Our target is the signal recognition particle 19 kDa protein from the TACK group.

Here is its sequence: MRKLDKFIIWPVYFDINKTRKEGRRVPKNLAVVSPKILEVKEAADKLGLENEVNLEAHFPKMPWAKMGMLMVEKRESKEELIQDLARHLQKIKSQQAAQLAKR

And here is the minibinder we start from: SNVQIEYMEMMIETMEEMLRDLKRAKRKGDEAGKREIRRMRFEAEHYEKIIEKLEKSVDPDDREAQRLLREIKRLLREMRRLLRQQ

Computed backbone of the complex, before any changes:
């Protein structure tokens, strides 16, 4: 499947506990704790973006880390996409926290 | 595919940086350098596994992907060579 029209998105882009050198691509106020690949996919789905996940992908800067990668259609710049994903990911993590608090 | 090519280009960039760091760490020879070398030996083992998977997935007829795969293998061999030296 040839996809010149997709961006690669790594969960580490959104990780509040990683430095930018380690892979974070958003400021800490847009980051989340322990982002998971399926949470990032959920964010893309909520944005209505065509996407595909590879659960077996290893982040090159952390080759031991099989964090997975998301391949997302190019609709806007990669930086705009990353910021949009970050905002939705924060909503997802906030909703997860609220759900746990109800128990 | 172009996603695979982008992945491999990122991998090459990262491995080139690691190779520079390895050379620097070996020249310094201090405790920080020794810790860096141990980390890089661990990471090199993981690159081997990733390369095995890439070899199985890269189309033999995709000339650009095959060229990048050869460069990745060359970088791993150089890293191994430096890691083997006393």
């Amino acid at each position: 499947m040839r996809k010149l029209d997709k961006f690669i998105i790594w969960p580490v882009y959104f990780d509040i506990n990683k430095t930018r050198k380690e892979g974070r691509r958003v400021p800490k106020n847009l980051a989340v704790v322990s982002p998971k690949i399926l949470e990032v996919k959920e964010a893309a789905d909520k944005l209505g973006l065509e996407n595909e996940v590879n659960l077996e992908a290893h982040f090159p800067k952390m080759p031991w880390a099989k964090m997975g990668m998301l391949m997302v259609e190019k609709r806007e710049s990669k930086e705009e996409l990353i910021q949009d994903l970050a905002r939705h990911l924060q909503k997802i993590k906030s909703q997860q926290a609220a759900q746990l608090a109800k128990r | 595919s172009n996603v695979q090519i982008e992945y491999m280009e990122m991998m090459i960039e990262t491995m080139e940086e690691m190779l520079r760091d390895l050379k620097r760490a070996k020249r310094k020879g201090d405790e920080a350098g020794k810790r860096e070398i141990r980390r890089m030996r661990f990471e090199a083992e993981h690159y081997e596994k990733i390369i095995e998977k890439l070899e199985k997935s890269v189309d033999p007829d995709d000339r650009e992907a095959q060229r990048l795969l050869r460069e990745i293998k060359r970088l791993l061999r150089e890293m191994r060579r430096l890691l083997r030296q006393q």

Every structure and every effect on binding that we discuss comes from computed models of the complex, and none is measured.

## Glu17 to lysine

Predicted affinity for the p.Glu17Lys mutant stays about the same. Glu17, on the binder's first helix, only grazes target Lys21, and the lysine finds no lasting partner. Binder Thr14 also slips off target Pro60, at little apparent cost. The starting design remains our template, the best so far and the basis for the next mutant.

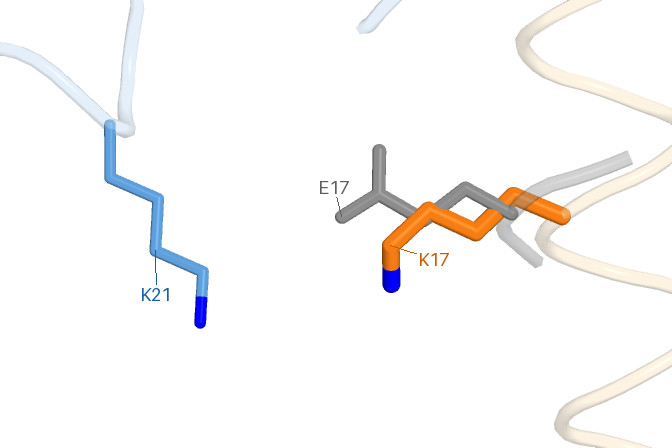
Here is p.Glu17Lys near target Lys21, with the old side chain gray, the new one orange and the target blue. The close-ups each come from a single predicted structure, whose polar contacts are dashed; the description keeps to bonds found in a majority of the models.

## Met10 to glutamate

We evaluate p.Met10Glu for its effect on binding, and the computed call is neutral. On helix 1, methionine lies against target Phe59 and Pro60. Glutamate keeps Pro60 and trades Phe59 for a hydrogen bond to target Trp10, apparently an even exchange. We keep methionine.

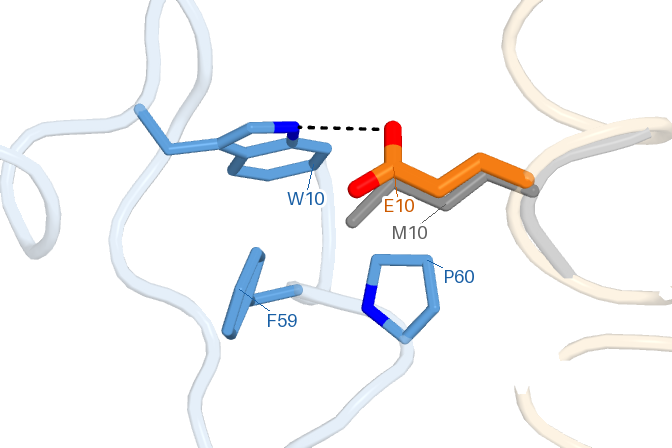
This is p.Met10Glu with target Trp10, Phe59 and Pro60.

## Glu6 to leucine

For p.Glu6Leu, predicted binding is lower. Glu6, on helix 1, rests against target Ile8, and leucine reaches target Leu4 as well. But notice that binder Val3 loses Ile8. Perhaps the branched leucine gains its contact at its neighbor's expense. Glutamate stays.

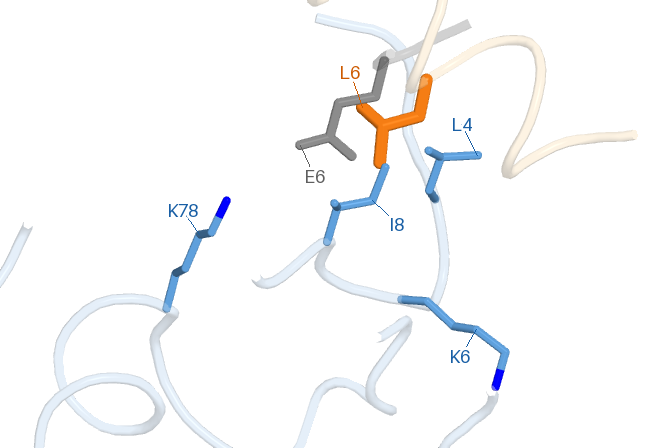
We see p.Glu6Leu among target Leu4, Lys6, Ile8 and Lys78.

## Glu43 to threonine

With p.Glu43Thr, the binder's modelled hold on the target tightens. Both side chains sit against target Pro63 and Trp64 from helix 2. The new contacts appear over on helix 1, as salt bridges from binder Glu17 to target Lys61 and from binder Asp21 to target Lys21. A shorter, uncharged residue may suit those rings and let the whole binder settle. This becomes our template.

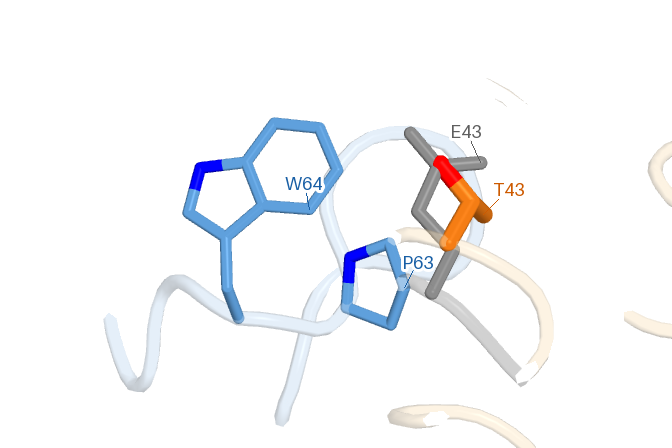
Here is p.Glu43Thr beside target Pro63 and Trp64.

## Lys26 to isoleucine

Predicted affinity for the p.Lys26Ile mutant goes up. Neither residue at this helix 1 position stays in touch with the target, so the contacts don't explain the gain. We carry Ile26 forward along with Thr43.

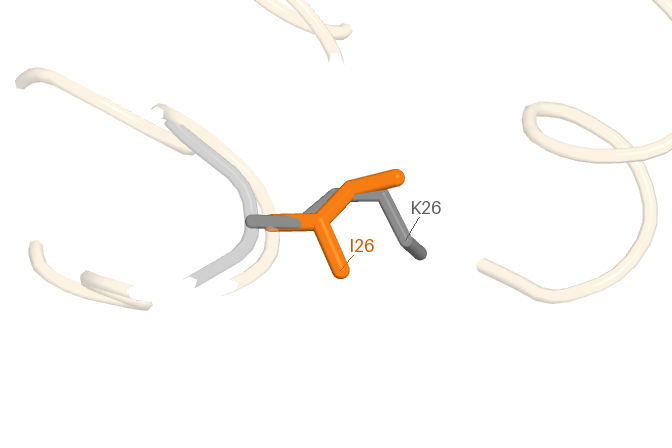
This is p.Lys26Ile, with no target residue close enough to draw.

## Tyr7 to serine

When we evaluate p.Tyr7Ser, the prediction is strongly unfavorable. Consider what this helix 1 tyrosine does: it nestles against target Trp10 and Pro60 and hydrogen bonds to the backbone of target His58. With serine, the binder can't be placed reliably at all. Serine has a hydroxyl too, but presumably it can't stand in without the ring's surface and reach. We keep tyrosine.

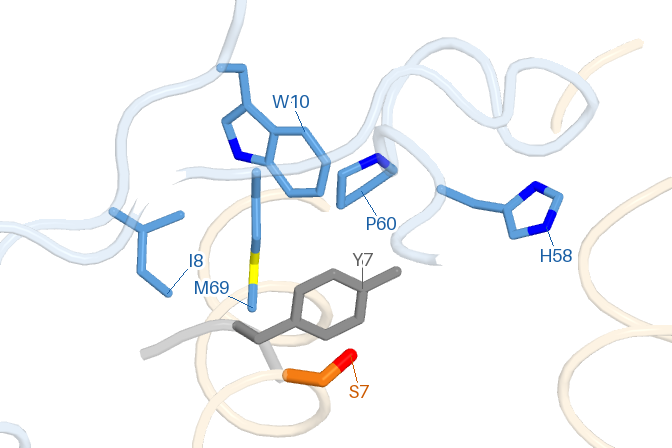
We see p.Tyr7Ser with target Ile8, Trp10, His58, Pro60 and Met69.

## Phe42 to tyrosine

For p.Phe42Tyr, expected binding is steady. Either ring leans on target Trp64 from helix 2, and the added hydroxyl gains no target partner. Binder Val3 loses target Ile8 here too, so that loss alone probably can't account for the Leu6 result. The template stands.

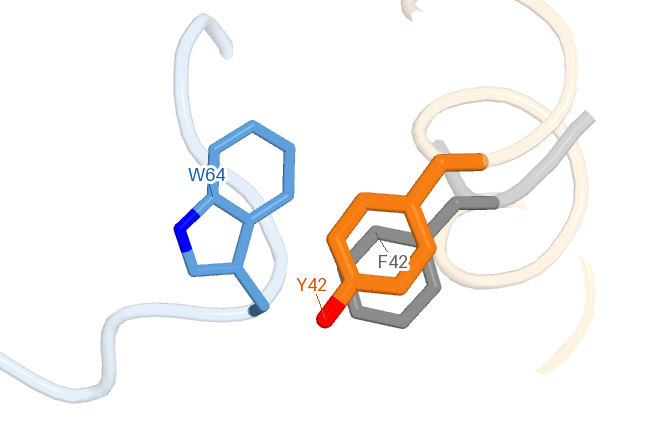
Here is p.Phe42Tyr next to target Trp64.

## Thr14 to alanine

With p.Thr14Ala, the predicted hold tightens a great deal. On helix 1, alanine meets target Pro60 and Lys61 just as threonine does, and now binder Met11 reaches Pro60 too. A likely reading is that the smaller side chain lets the helix sit closer to this target loop. Alanine is also the better helix former. Ala14 joins Ile26 and Thr43 in the template.

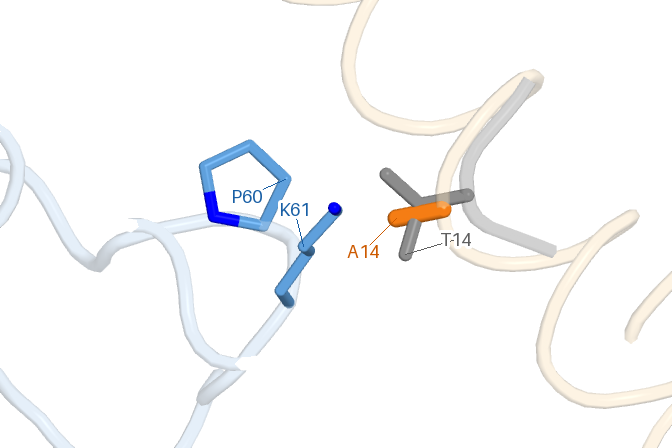
This is p.Thr14Ala with target Pro60 and Lys61.

## Ile12 to valine

Computed affinity for the p.Ile12Val mutant hardly moves. We are still on helix 1, but neither side chain has a persistent target contact, so there seems little to lose by trimming a carbon. We retain isoleucine.

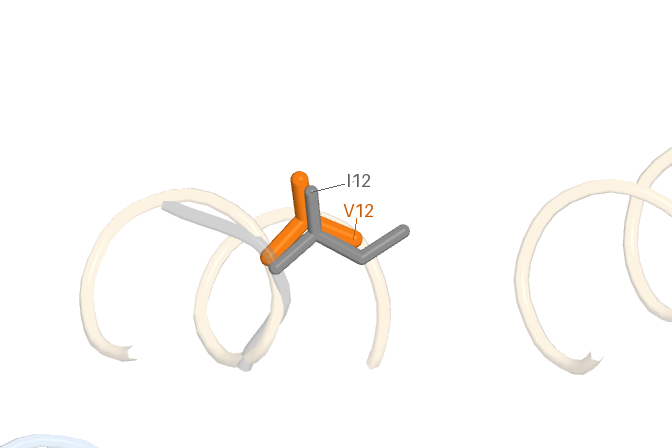
We see p.Ile12Val, with no target residue near enough to show.

## Phe42 to tyrosine, alongside Ala14

We evaluate p.Phe42Tyr on the updated template, and the computed call is again neutral. Both rings still touch target Trp64, so the hydroxyl seems to add nothing in either background. Phenylalanine stays.

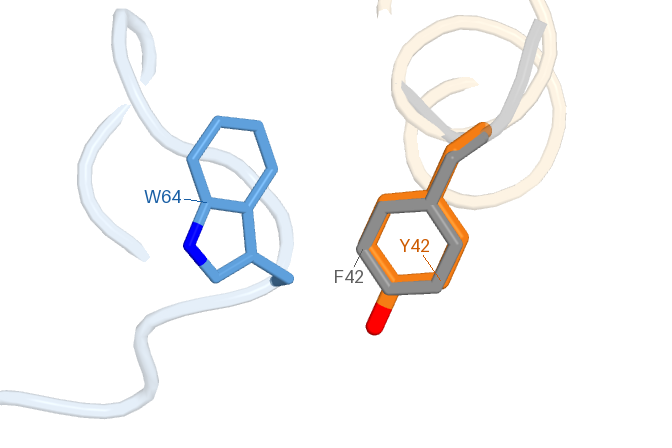
Here again is p.Phe42Tyr with target Trp64.

## Phe42 to methionine

For p.Phe42Met, predicted binding stays level. This one tells us more, because methionine doesn't maintain the contact with target Trp64. That pairing of aromatic rings looks attractive, yet it appears to contribute little. The template is unchanged.

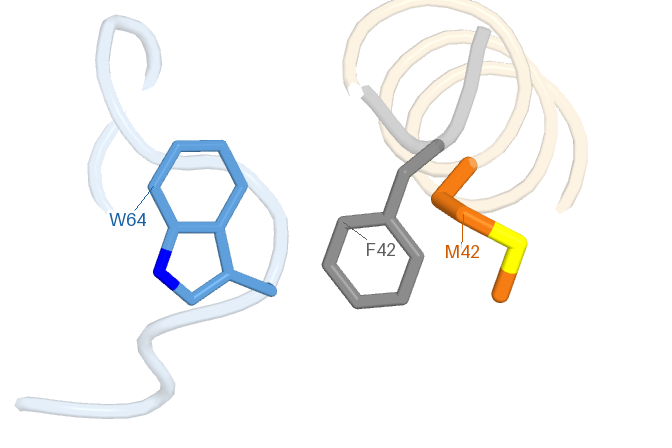
This is p.Phe42Met near target Trp64.

## Tyr47 to leucine

With p.Tyr47Leu, the modelled hold loosens. From helix 2, tyrosine presses on target Pro63 and hydrogen bonds to the backbone of target Pro60. Leucine keeps Pro63, but its side chain can't make that bond.

The effects spread to helix 1. Binder Met10 and Met11 lose target Pro60, and binder Asn2 loses target Leu4, although binder Met18 picks up target Lys61 and Pro63. So the tyrosine may help align both helices on the loop, and we keep it.

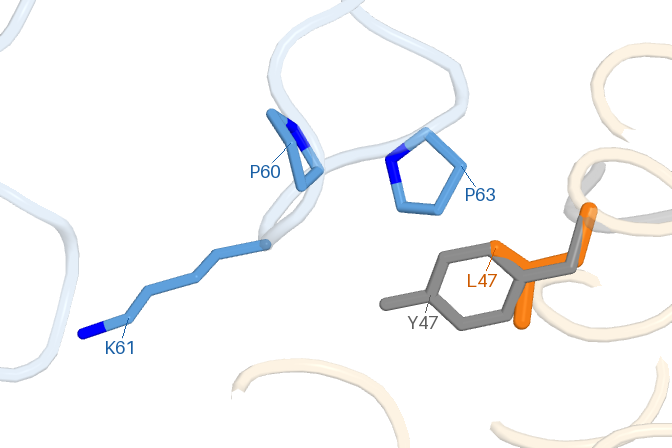
We see p.Tyr47Leu with target Pro60, Lys61 and Pro63.

## Thr43 to valine

Predicted affinity for the p.Thr43Val mutant stays about the same. Valine has nearly threonine's shape and likewise touches target Pro63 and Trp64. This suggests that threonine's advantage over glutamate comes from compactness or lack of charge, with the hydroxyl dispensable. We stay with threonine.

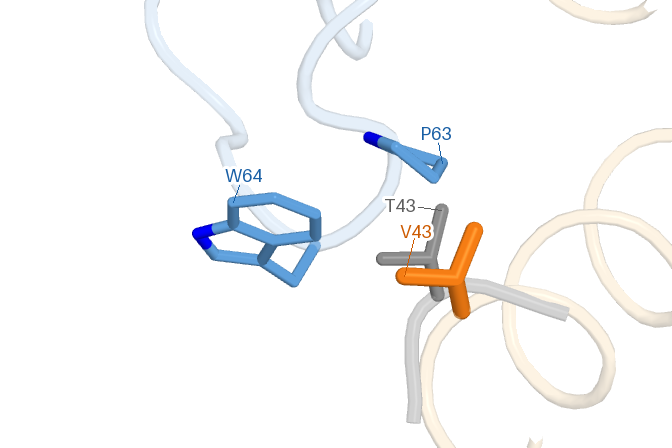
Here is p.Thr43Val beside target Pro63 and Trp64.

## Met10 to valine

We evaluate p.Met10Val, and the computed call is unfavorable. In the current template, methionine spans target Ile8 and Pro60, while valine reaches only Pro60. Remember that glutamate is tolerated here on the starting design, so length may matter more than hydrophobicity. Methionine remains.

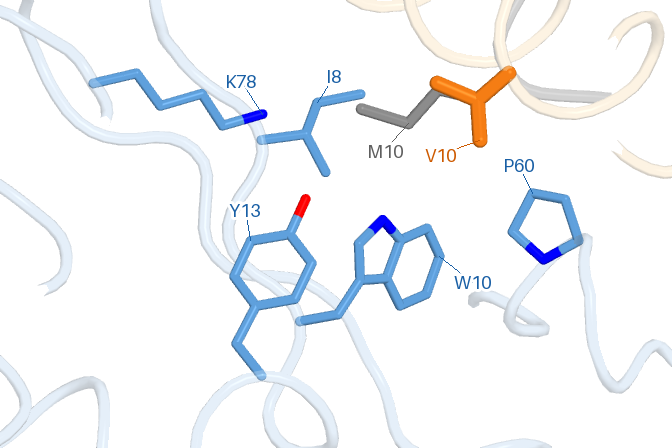
This is p.Met10Val among target Ile8, Trp10, Tyr13, Pro60 and Lys78.

## Ala32 to glutamate

For p.Ala32Glu, modelled binding is steady. Neither residue engages the target consistently from this spot on helix 2, so the added charge probably just meets solvent. We leave alanine in place.

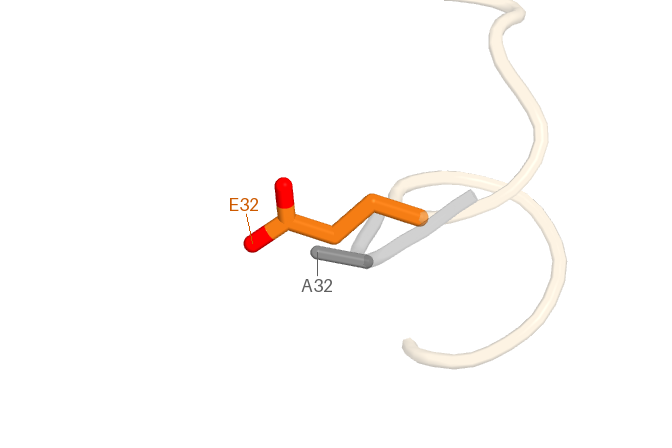
We see p.Ala32Glu, with no target residue within drawing range.

## Ala14 to glutamate

With p.Ala14Glu, the predicted hold loosens sharply. Glutamate still touches target Pro60 and Lys61, and it even forms a salt bridge with that lysine. But binder Met11 comes off Pro60, and binder Asp21 loses its bridge to target Lys21. As with threonine, extra bulk seems to prop the helix away, at a cost that a local charge pair doesn't repay. Alanine stays.

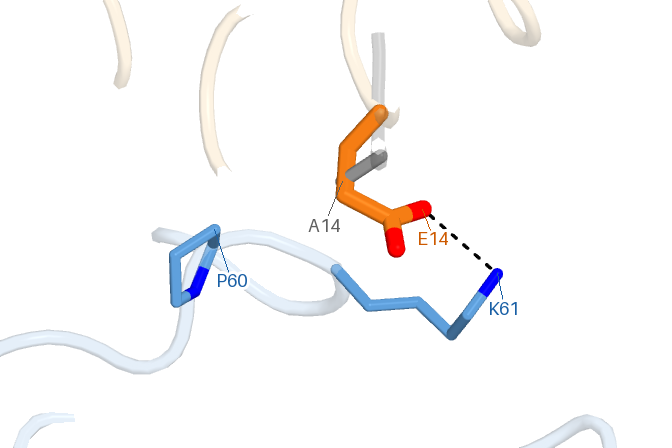
Here is p.Ala14Glu with target Pro60 and Lys61.

## Phe42 to histidine

Expected affinity for the p.Phe42His mutant is essentially unchanged. Like methionine, histidine lets go of target Trp64 without a clear penalty, which again suggests that this contact is optional. We keep the same template.

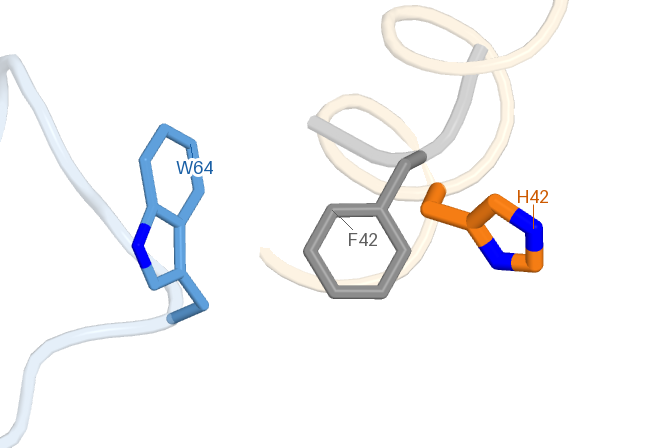
This is p.Phe42His near target Trp64.

## Ile50 to glutamine

When we evaluate p.Ile50Gln, the prediction is neutral. On helix 2, isoleucine touches target His58 and Pro63, and glutamine keeps only His58. Binder Lys53 gains a hydrogen bond to that histidine, while binder Asn2 and Met11 lose target Leu4 and Pro60, respectively. The gain may offset the losses. Isoleucine remains.

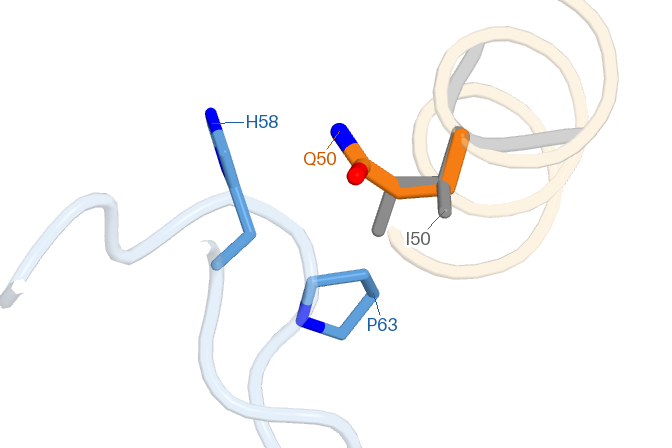
We see p.Ile50Gln with target His58 and Pro63.

## Val3 to arginine

For p.Val3Arg, predicted binding is far lower. Near the start of helix 1, valine sits on Ile8 and Met71 of the target's strands. With arginine, we get no trustworthy arrangement of the complex to inspect. A long, charged side chain is plausibly a poor match for that hydrophobic patch. We keep valine.

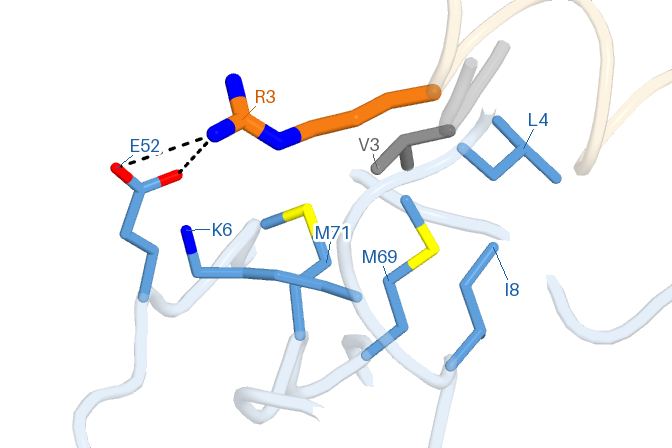
Here is p.Val3Arg among target Leu4, Lys6, Ile8, Glu52, Met69 and Met71.

## What this target wants

Our best design overall carries p.Thr14Ala/p.Lys26Ile/p.Glu43Thr. It is predicted to bind far better than the start, and its interface is modelled with confidence.

Here is its sequence: SNVQIEYMEMMIEAMEEMLRDLKRAIRKGDEAGKREIRRMRFTAEHYEKIIEKLEKSVDPDDREAQRLLREIKRLLREMRRLLRQQ

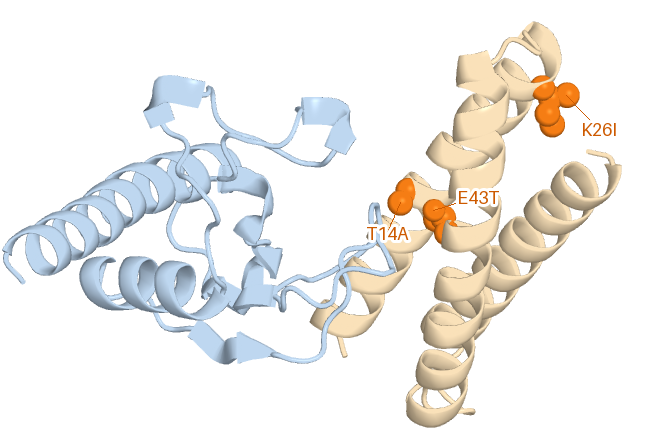
This is the whole final complex, with the target pale blue, the binder pale orange and the side chains that differ from the start as orange spheres.

So what should you take away? The predictions favor a close fit of both binder helices around the target loop from His58 to Trp64. Binder Tyr7 and Tyr47 appear to anchor it, each pairing a ring against a target proline with a hydrogen bond to the loop's backbone. Alongside them, the models favor a very small residue, alanine, at binder position 14, and a compact, uncharged threonine or valine at 43.

Toward the target's strands, they favor the binder's small hydrophobic Val3, glutamate over leucine at 6, and a long side chain at 10. Binder Glu17 and Asp21 supply salt bridges to target lysines, though no mutant isolates their value. Ile26 is favored for reasons the contacts leave open, and binder positions 12, 32, 42 and 50 tolerate the changes tried.

Above all, the predictions advise against giving up either anchoring tyrosine, putting a large charged residue at position 3, or adding bulk at position 14, even when it brings a salt bridge.